User: The target is the DUF5678 domain-containing protein from Microvirga.

Target sequence: MDVSLTSHPVYRAYVIDPNGGILIAHALICQSDDEAISKAKEYATGNAVELWDRGRKIAFIPLGGAPCVIF

Starting nanobody, numbered sequentially along the chain: QVQLVESGGGVVQPGRSLRLSCAASGFTGEILYAGWYRQAPGKQRELVASIRAIYGKINYADSVKGRFTISRDNSKNTMYLQMNSLKPEDTAVYYCAKLVMSDYETATRYWGQGTQVTVSS

Folding the sequences together gives this model.
């Protein structure tokens, strides 16, 4: 049996700046990829979001017109 | 507890090189992303170079590609920025940063205090 099917997912949404950096990351408590995608869309308000489960890329959620994040 | 300490800044002539170091201590969570940022007087802080934990993906700002190299030594918990062919436009305070997942909801970003790099003739 494939080991990937016996472990629980670790969903994370990465909010991406235009230069490819990570502005912020959110852990998502979800039971499926579809649920994770729905929750990750909530973070694509001003920047694109990459959704991952450990090393597996689930989705890229593009968004335009984001303001710059100032540190 | 948690500390990021930059070192290696200084005053150099154009065309010279510097190597910045960022020593990390006190981190107990998963490091998701680490990078170097810089802020020149009157300018916004900008990303210079970064490394993601996932597959070790490296990104550079266009203005430094081919001249700067980010690297890390996990055994020393230290990140580096090798800066070659320095130009006056590289003059800035350089900050290292790490994004760490300590609580499972939202990652926390940590910053060092910065190190000054001045490139002038």
């Amino acid at each position: 049996m494939d080991v990937s099917l016996t472990s629980h997912p670790v969903y994370r949404a990465y909010v991406i700046d235009p230069n490819g950096g990570i502005l912020i990351a959110h852990a998502l408590i979800c039971q499926s990829d579809d649920e994770a995608i729905s929750k990750a869309k909530e973070y694509a308000t001003g920047n694109a979001v990459e959704l991952w489960d450990r090393g597996r890329k689930i989705a890229f959620i593009p968004l335009g017109g984001a303001p710059c994040v100032i540190f | 507890q948690v500390q990021l300490v930059e070192s290696g800044g200084g005053v150099v002539q154009p065309g010279r090189s510097l190597r910045l170091s960022c020593a990390a201590s006190g981190f107990t969570g998963e490091i998701l992303y680490a990078g170097w940022y810089r802020q020149a007087p009157g300018k916004q802080r900008e990303l210079v170079a970064s490394i993601r934990a996932i597959y070790g993906k490296i990104n550079y700002a266009d203005s430094v590609k081919g001249r700067f190299t980010i690297s890390r030594d996990n055994s020393k918990n230290t990140m580096y920025l090798q800066m070659n062919s320095l130009k006056p436009e590289d003059t800035a305070v350089y900050y290292c940063a790490k994004l760490v997942m300590s609580d499972y909801e939202t990652a926390t970003r940590y910053w060092g205090q910065g190190t000054q790099v001045t490139v002038s003739s």

Advisor: Every structure and effect on binding here is a computed prediction rather than a measurement.

User: What does the swap T106S in the binder's CDR3 do to binding?

Advisor: It weakens predicted binding. T106 rests against target I24 and H26 and hydrogen-bonds to H26, while the serine variant cannot be placed reliably on the target. Serine keeps the hydroxyl but lacks the methyl group, so that bit of packing may matter in this background. The starting design stays as the parent for the next step.

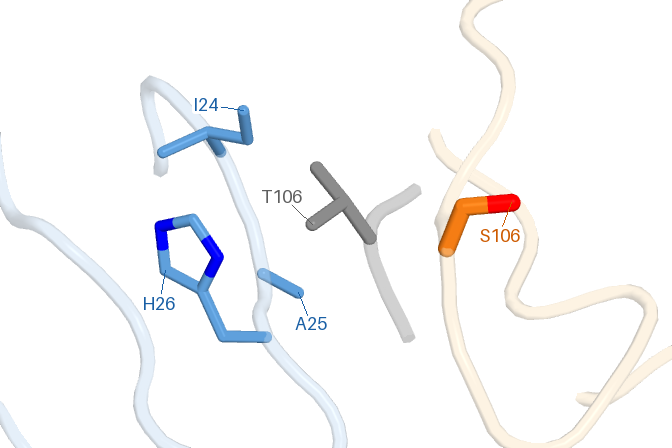
T106S with target I24, A25 and H26, showing the old side chain in gray, the new one in orange and target residues in blue. Dashes in these pictures mark polar contacts in a single prediction; the text follows the consensus of the predictions, so the two can differ.

User: Rate I54P in CDR2: helps, hurts, or neutral?

Advisor: It hurts, by prediction. Binder I54 lies against the rings of target Y14 and W52, and with proline the binding arrangement becomes uncertain. Proline may cover those rings poorly or constrain the loop's backbone. The parent keeps isoleucine.

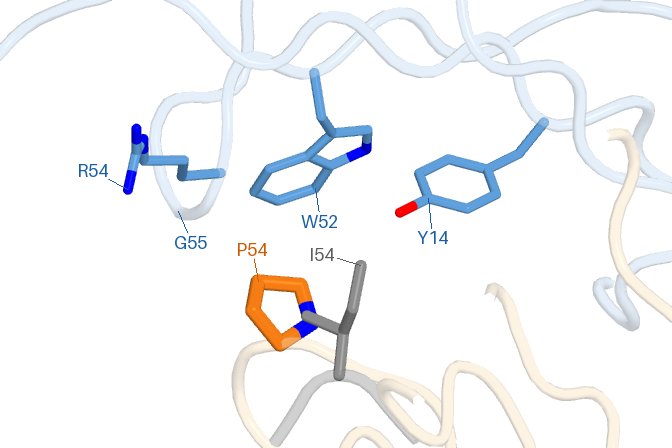
I54P with target Y14, W52, R54 and G55.

User: Is Y55D in CDR2 a gain-of-affinity swap?

Advisor: Yes, predicted affinity improves. Binder Y55 contacts target W52 and G55 and hydrogen-bonds to the G55 backbone. Aspartate only grazes W52, and binder I54 also loses touch with target Y14. These losses do not explain the gain. Y55D is carried forward into the new parent.

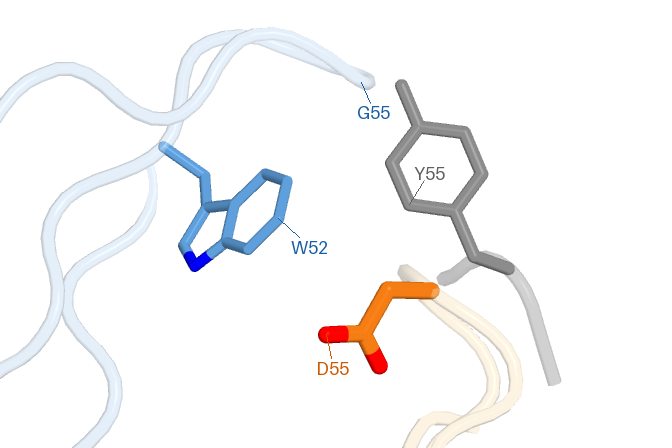
Y55D with target W52 and G55.

User: Is the R52G variant a stronger or weaker binder than the parent?

Advisor: Much weaker, as modelled. R52 in CDR2 lies along target I22 and forms a salt bridge with target E50. Glycine can supply neither contact, and no dependable complex emerges. The site probably needs arginine's reach and positive charge, though extra loop flexibility could also contribute. R52 stays.

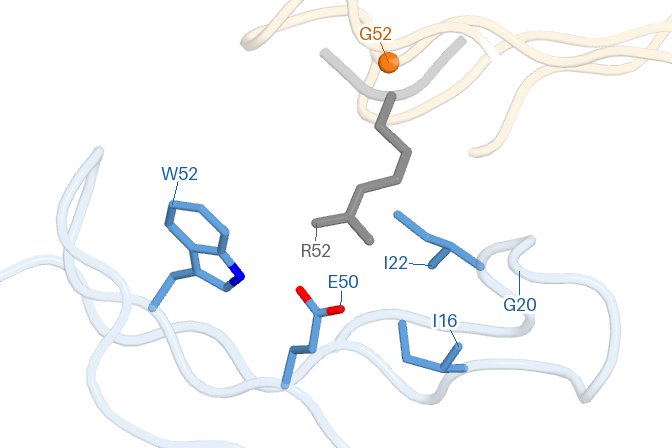
R52G laid onto the parent's pose, with target I16, G20, I22, E50 and W52.

User: What does E30N in CDR1 do to binding?

Advisor: It sharply weakens predicted binding. Binder E30 forms a salt bridge with target R12, which the shorter, uncharged asparagine hardly reaches. The size of the drop suggests that this charge pair is an important anchor. The parent is unchanged.

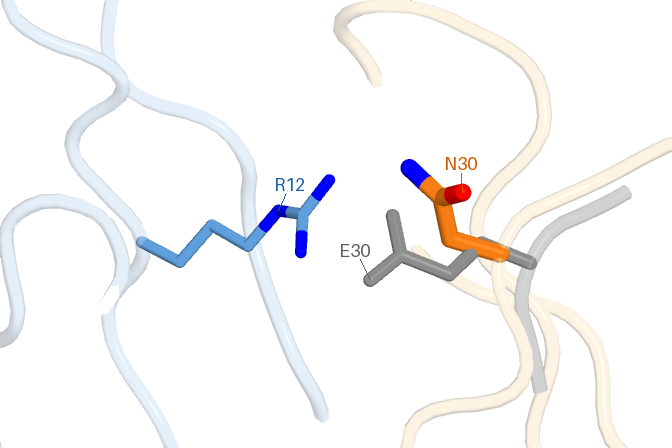
E30N with target R12.

User: Rate I54T: helps, hurts, or neutral?

Advisor: It hurts badly in the prediction. In this parent, binder I54 leans on target W52, and with threonine the binder has no well-defined placement. Threonine is branched like isoleucine but smaller and polar, which probably suits the tryptophan ring less well. The swap is dropped.

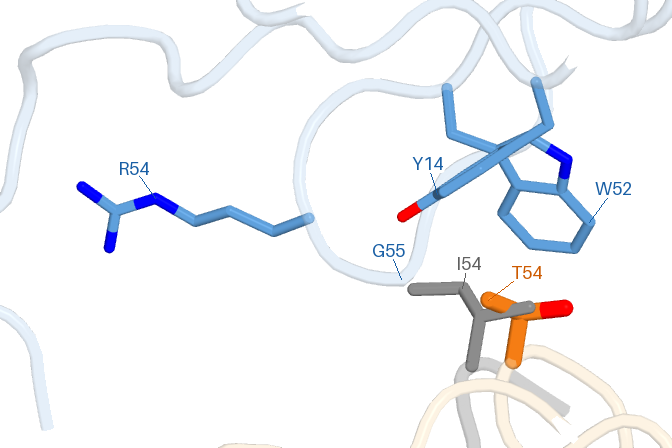
I54T with target Y14, W52, R54 and G55.

User: Is A107S in CDR3 a gain-of-affinity swap?

Advisor: Yes, computed affinity improves. Binder A107 sits against target A25, a strand residue, and their backbones share a hydrogen bond. Serine keeps both contacts and adds a side-chain hydrogen bond to the A25 backbone. That bond plausibly outweighs the packing lost between binder T106 and target H26. A107S joins Y55D in the parent.

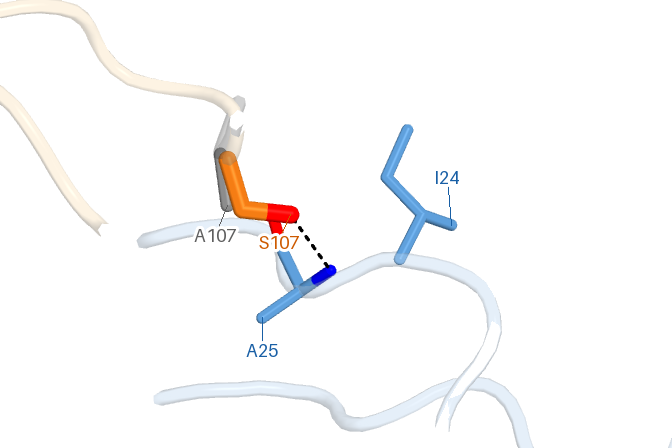
A107S with target I24 and A25.

User: Is the S107I variant stronger or weaker than the parent?

Advisor: It is predicted to be far weaker. Isoleucine removes the hydroxyl that bonds to target A25, and the complex can no longer be modelled with confidence. With the two backbones so close, a bulky branched side chain probably crowds a spot where alanine and serine fit. S107 is retained.

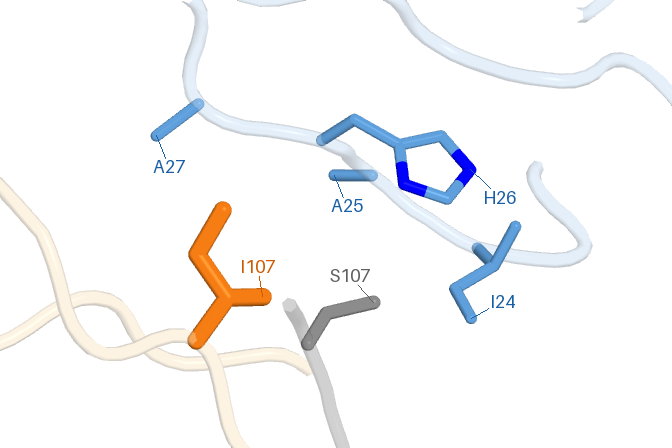
S107I with target I24, A25, H26 and A27.

User: What does Y33V in CDR1 do to binding?

Advisor: Nothing notable; predicted binding holds steady. Binder Y33 covers target G21 and I22, whereas valine reaches only I22. Elsewhere, binder L99 and T106 lose their packing against target I24, and T106 trades its hydrogen bond to target H26 for one to the A25 backbone. The aromatic ring appears dispensable, but without a gain the parent keeps Y33.

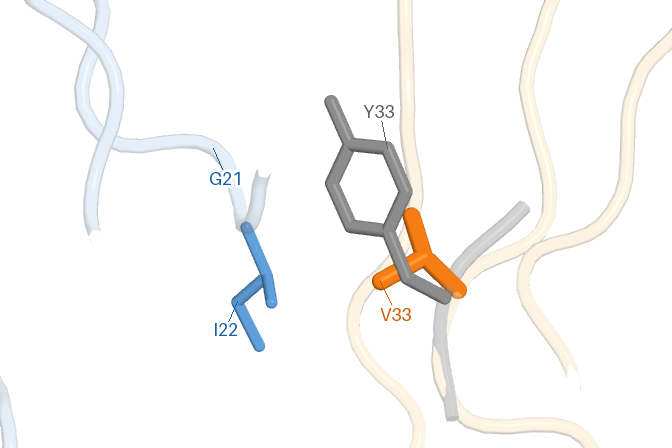
Y33V with target G21 and I22.

User: Rate Y33Q: helps, hurts, or neutral?

Advisor: It helps, as modelled. Glutamine preserves tyrosine's contacts with target G21 and I22 and adds a hydrogen bond to the I22 backbone. Binder R52 also gains a bond to the target G20 backbone, and binder N59 meets target N19. Binder L99 loses contact with target I24, and binder T106 its bond to target H26. A flexible amide seems well suited to this target loop's exposed backbone. The parent becomes Y33Q/Y55D/A107S.

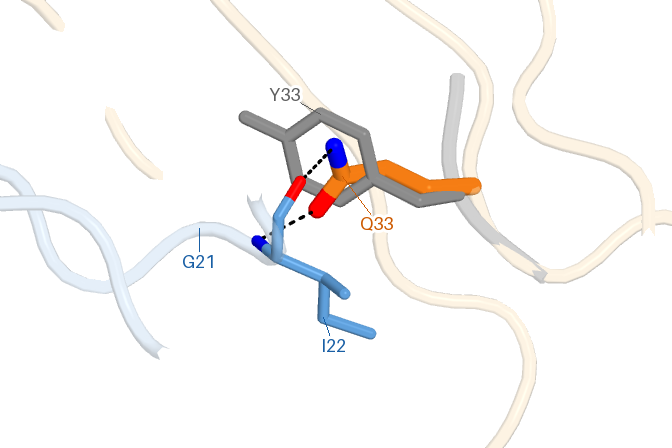
Y33Q with target G21 and I22.

User: Is I54F a gain-of-affinity swap?

Advisor: No, it reduces predicted affinity. Phenylalanine touches target Y14, I22 and W52, where isoleucine touches only W52. However, binder L47 and N59 lose contact with target N19, and binder R52 loses its bond to target G20. The larger ring may shift the binder away from that loop, so added local contact comes at a cost. I54 stays.

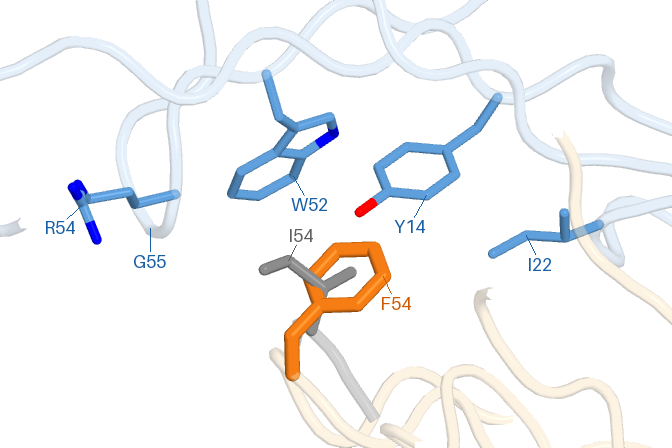
I54F with target Y14, I22, W52, R54 and G55.

User: Is the R109F variant stronger or weaker than the parent?

Advisor: Weaker, by prediction. R109 in CDR3 hydrogen-bonds to the backbone of target I22 and L23. Phenylalanine settles against L23, but its ring cannot make those bonds, and binder M101 loses contact with target A25. Nonpolar contact seems a poor substitute for hydrogen bonding here. The parent stands.

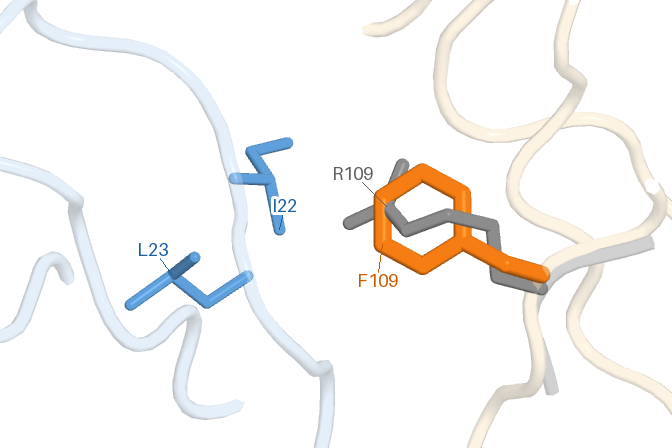
R109F with target I22 and L23.

User: What does M101D in CDR3 do to binding?

Advisor: It weakens computed binding. Binder M101 nestles against target R12 and A25, and aspartate exchanges that for a salt bridge with R12. Binder T106 regains its packing and hydrogen bond with target H26, but binder L47 loses target N19 and binder R52 loses its bond to target G20. Since binder E30 already pairs with R12, a second acid may add too little to replace methionine's packing. M101 is kept.

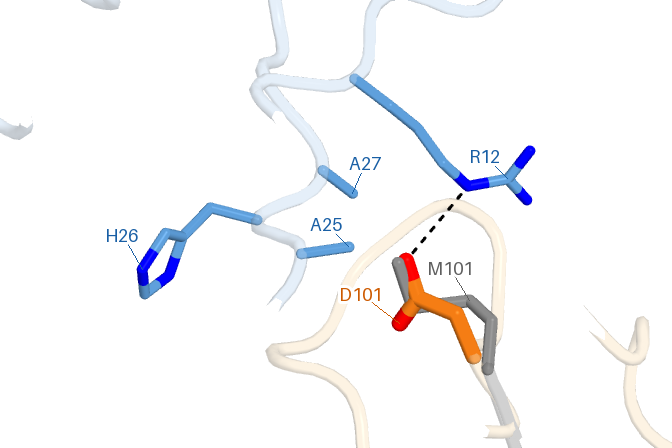
M101D with target R12, A25, H26 and A27.

User: Rate T106S on the current parent: helps, hurts, or neutral?

Advisor: Neutral, as predicted. Binder T106 now only brushes target I24, A25 and H26, and serine makes a hydrogen bond to H26 without a net gain. The methyl group presumably has less to do than in the starting design, which would explain why the same swap fares differently here. The parent keeps threonine.

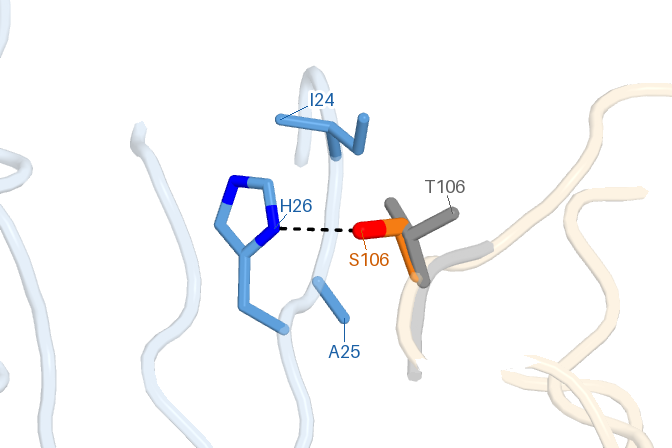
T106S with target I24, A25 and H26.

User: Is R109M a gain-of-affinity swap?

Advisor: No, expected affinity falls. Arginine's bonds to the backbone of target I22 and L23 disappear, and methionine finds no lasting contact. Together with R109F, this suggests that the position needs hydrogen-bond donors as well as length. R109 stays.

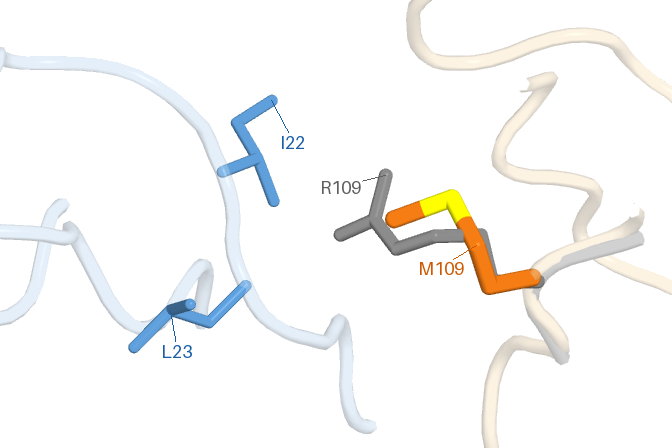
R109M with target I22 and L23.

User: Is the Y104D variant stronger or weaker than the parent?

Advisor: Neither; it is predicted to be about on par. Y104 in CDR3 only skims target A27, and aspartate makes no consistent contact. Binder L47, in the framework, loses touch with target N19 at no apparent cost. Position 104 seems peripheral, and the swap is not carried forward.

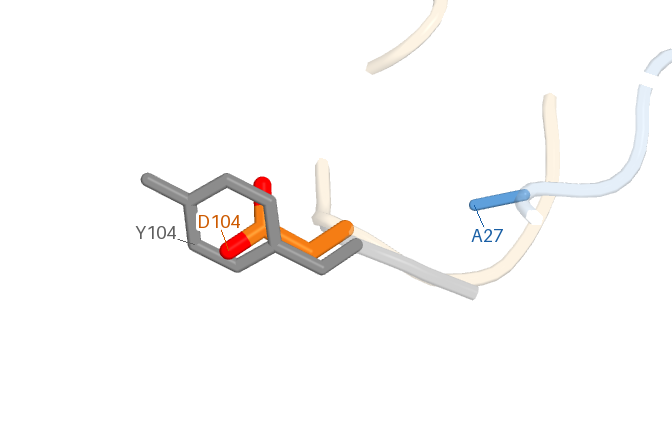
Y104D with target A27.

User: Which design comes out best overall?

Advisor: Y33Q/Y55D/A107S, which ranks far above the start in predicted binding and has a confidently modelled interface.

Its sequence: QVQLVESGGGVVQPGRSLRLSCAASGFTGEILQAGWYRQAPGKQRELVASIRAIDGKINYADSVKGRFTISRDNSKNTMYLQMNSLKPEDTAVYYCAKLVMSDYETSTRYWGQGTQVTVSS

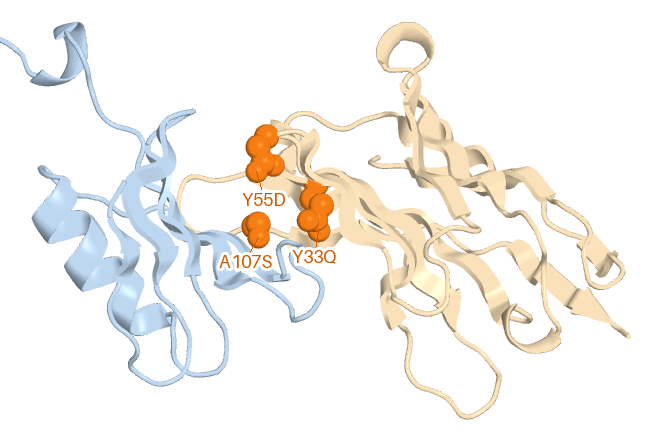
The whole final complex, with the target in pale blue, the binder in pale orange and the side chains that differ from the start as orange spheres.

User: What does this target want from a binder?

Advisor: The predictions favor hydrogen bonds to the target's backbone from G20 to A27. On the binder, that means glutamine at 33 for target I22, arginine at 109 for target I22 and L23, and a small serine at 107 for target A25. The backbones of binder E105 and S107 also pair with target A27 and A25.

They also favor two charged anchors, binder E30 against target R12 and binder R52 against target E50. For packing, they prefer a medium-sized hydrophobic isoleucine at binder 54, beside target W52, and methionine at binder 101, beside target R12 and A25. Aspartate does better than tyrosine at binder 55, for reasons the contacts leave open. Binder 104 tolerates aspartate, while serine at 106 is tolerated only in the later background.

The predictions argue against removing either salt bridge, putting bulk at 107, making 109 nonpolar, placing an acid at 101, or replacing I54 with proline, a small polar residue or a large ring.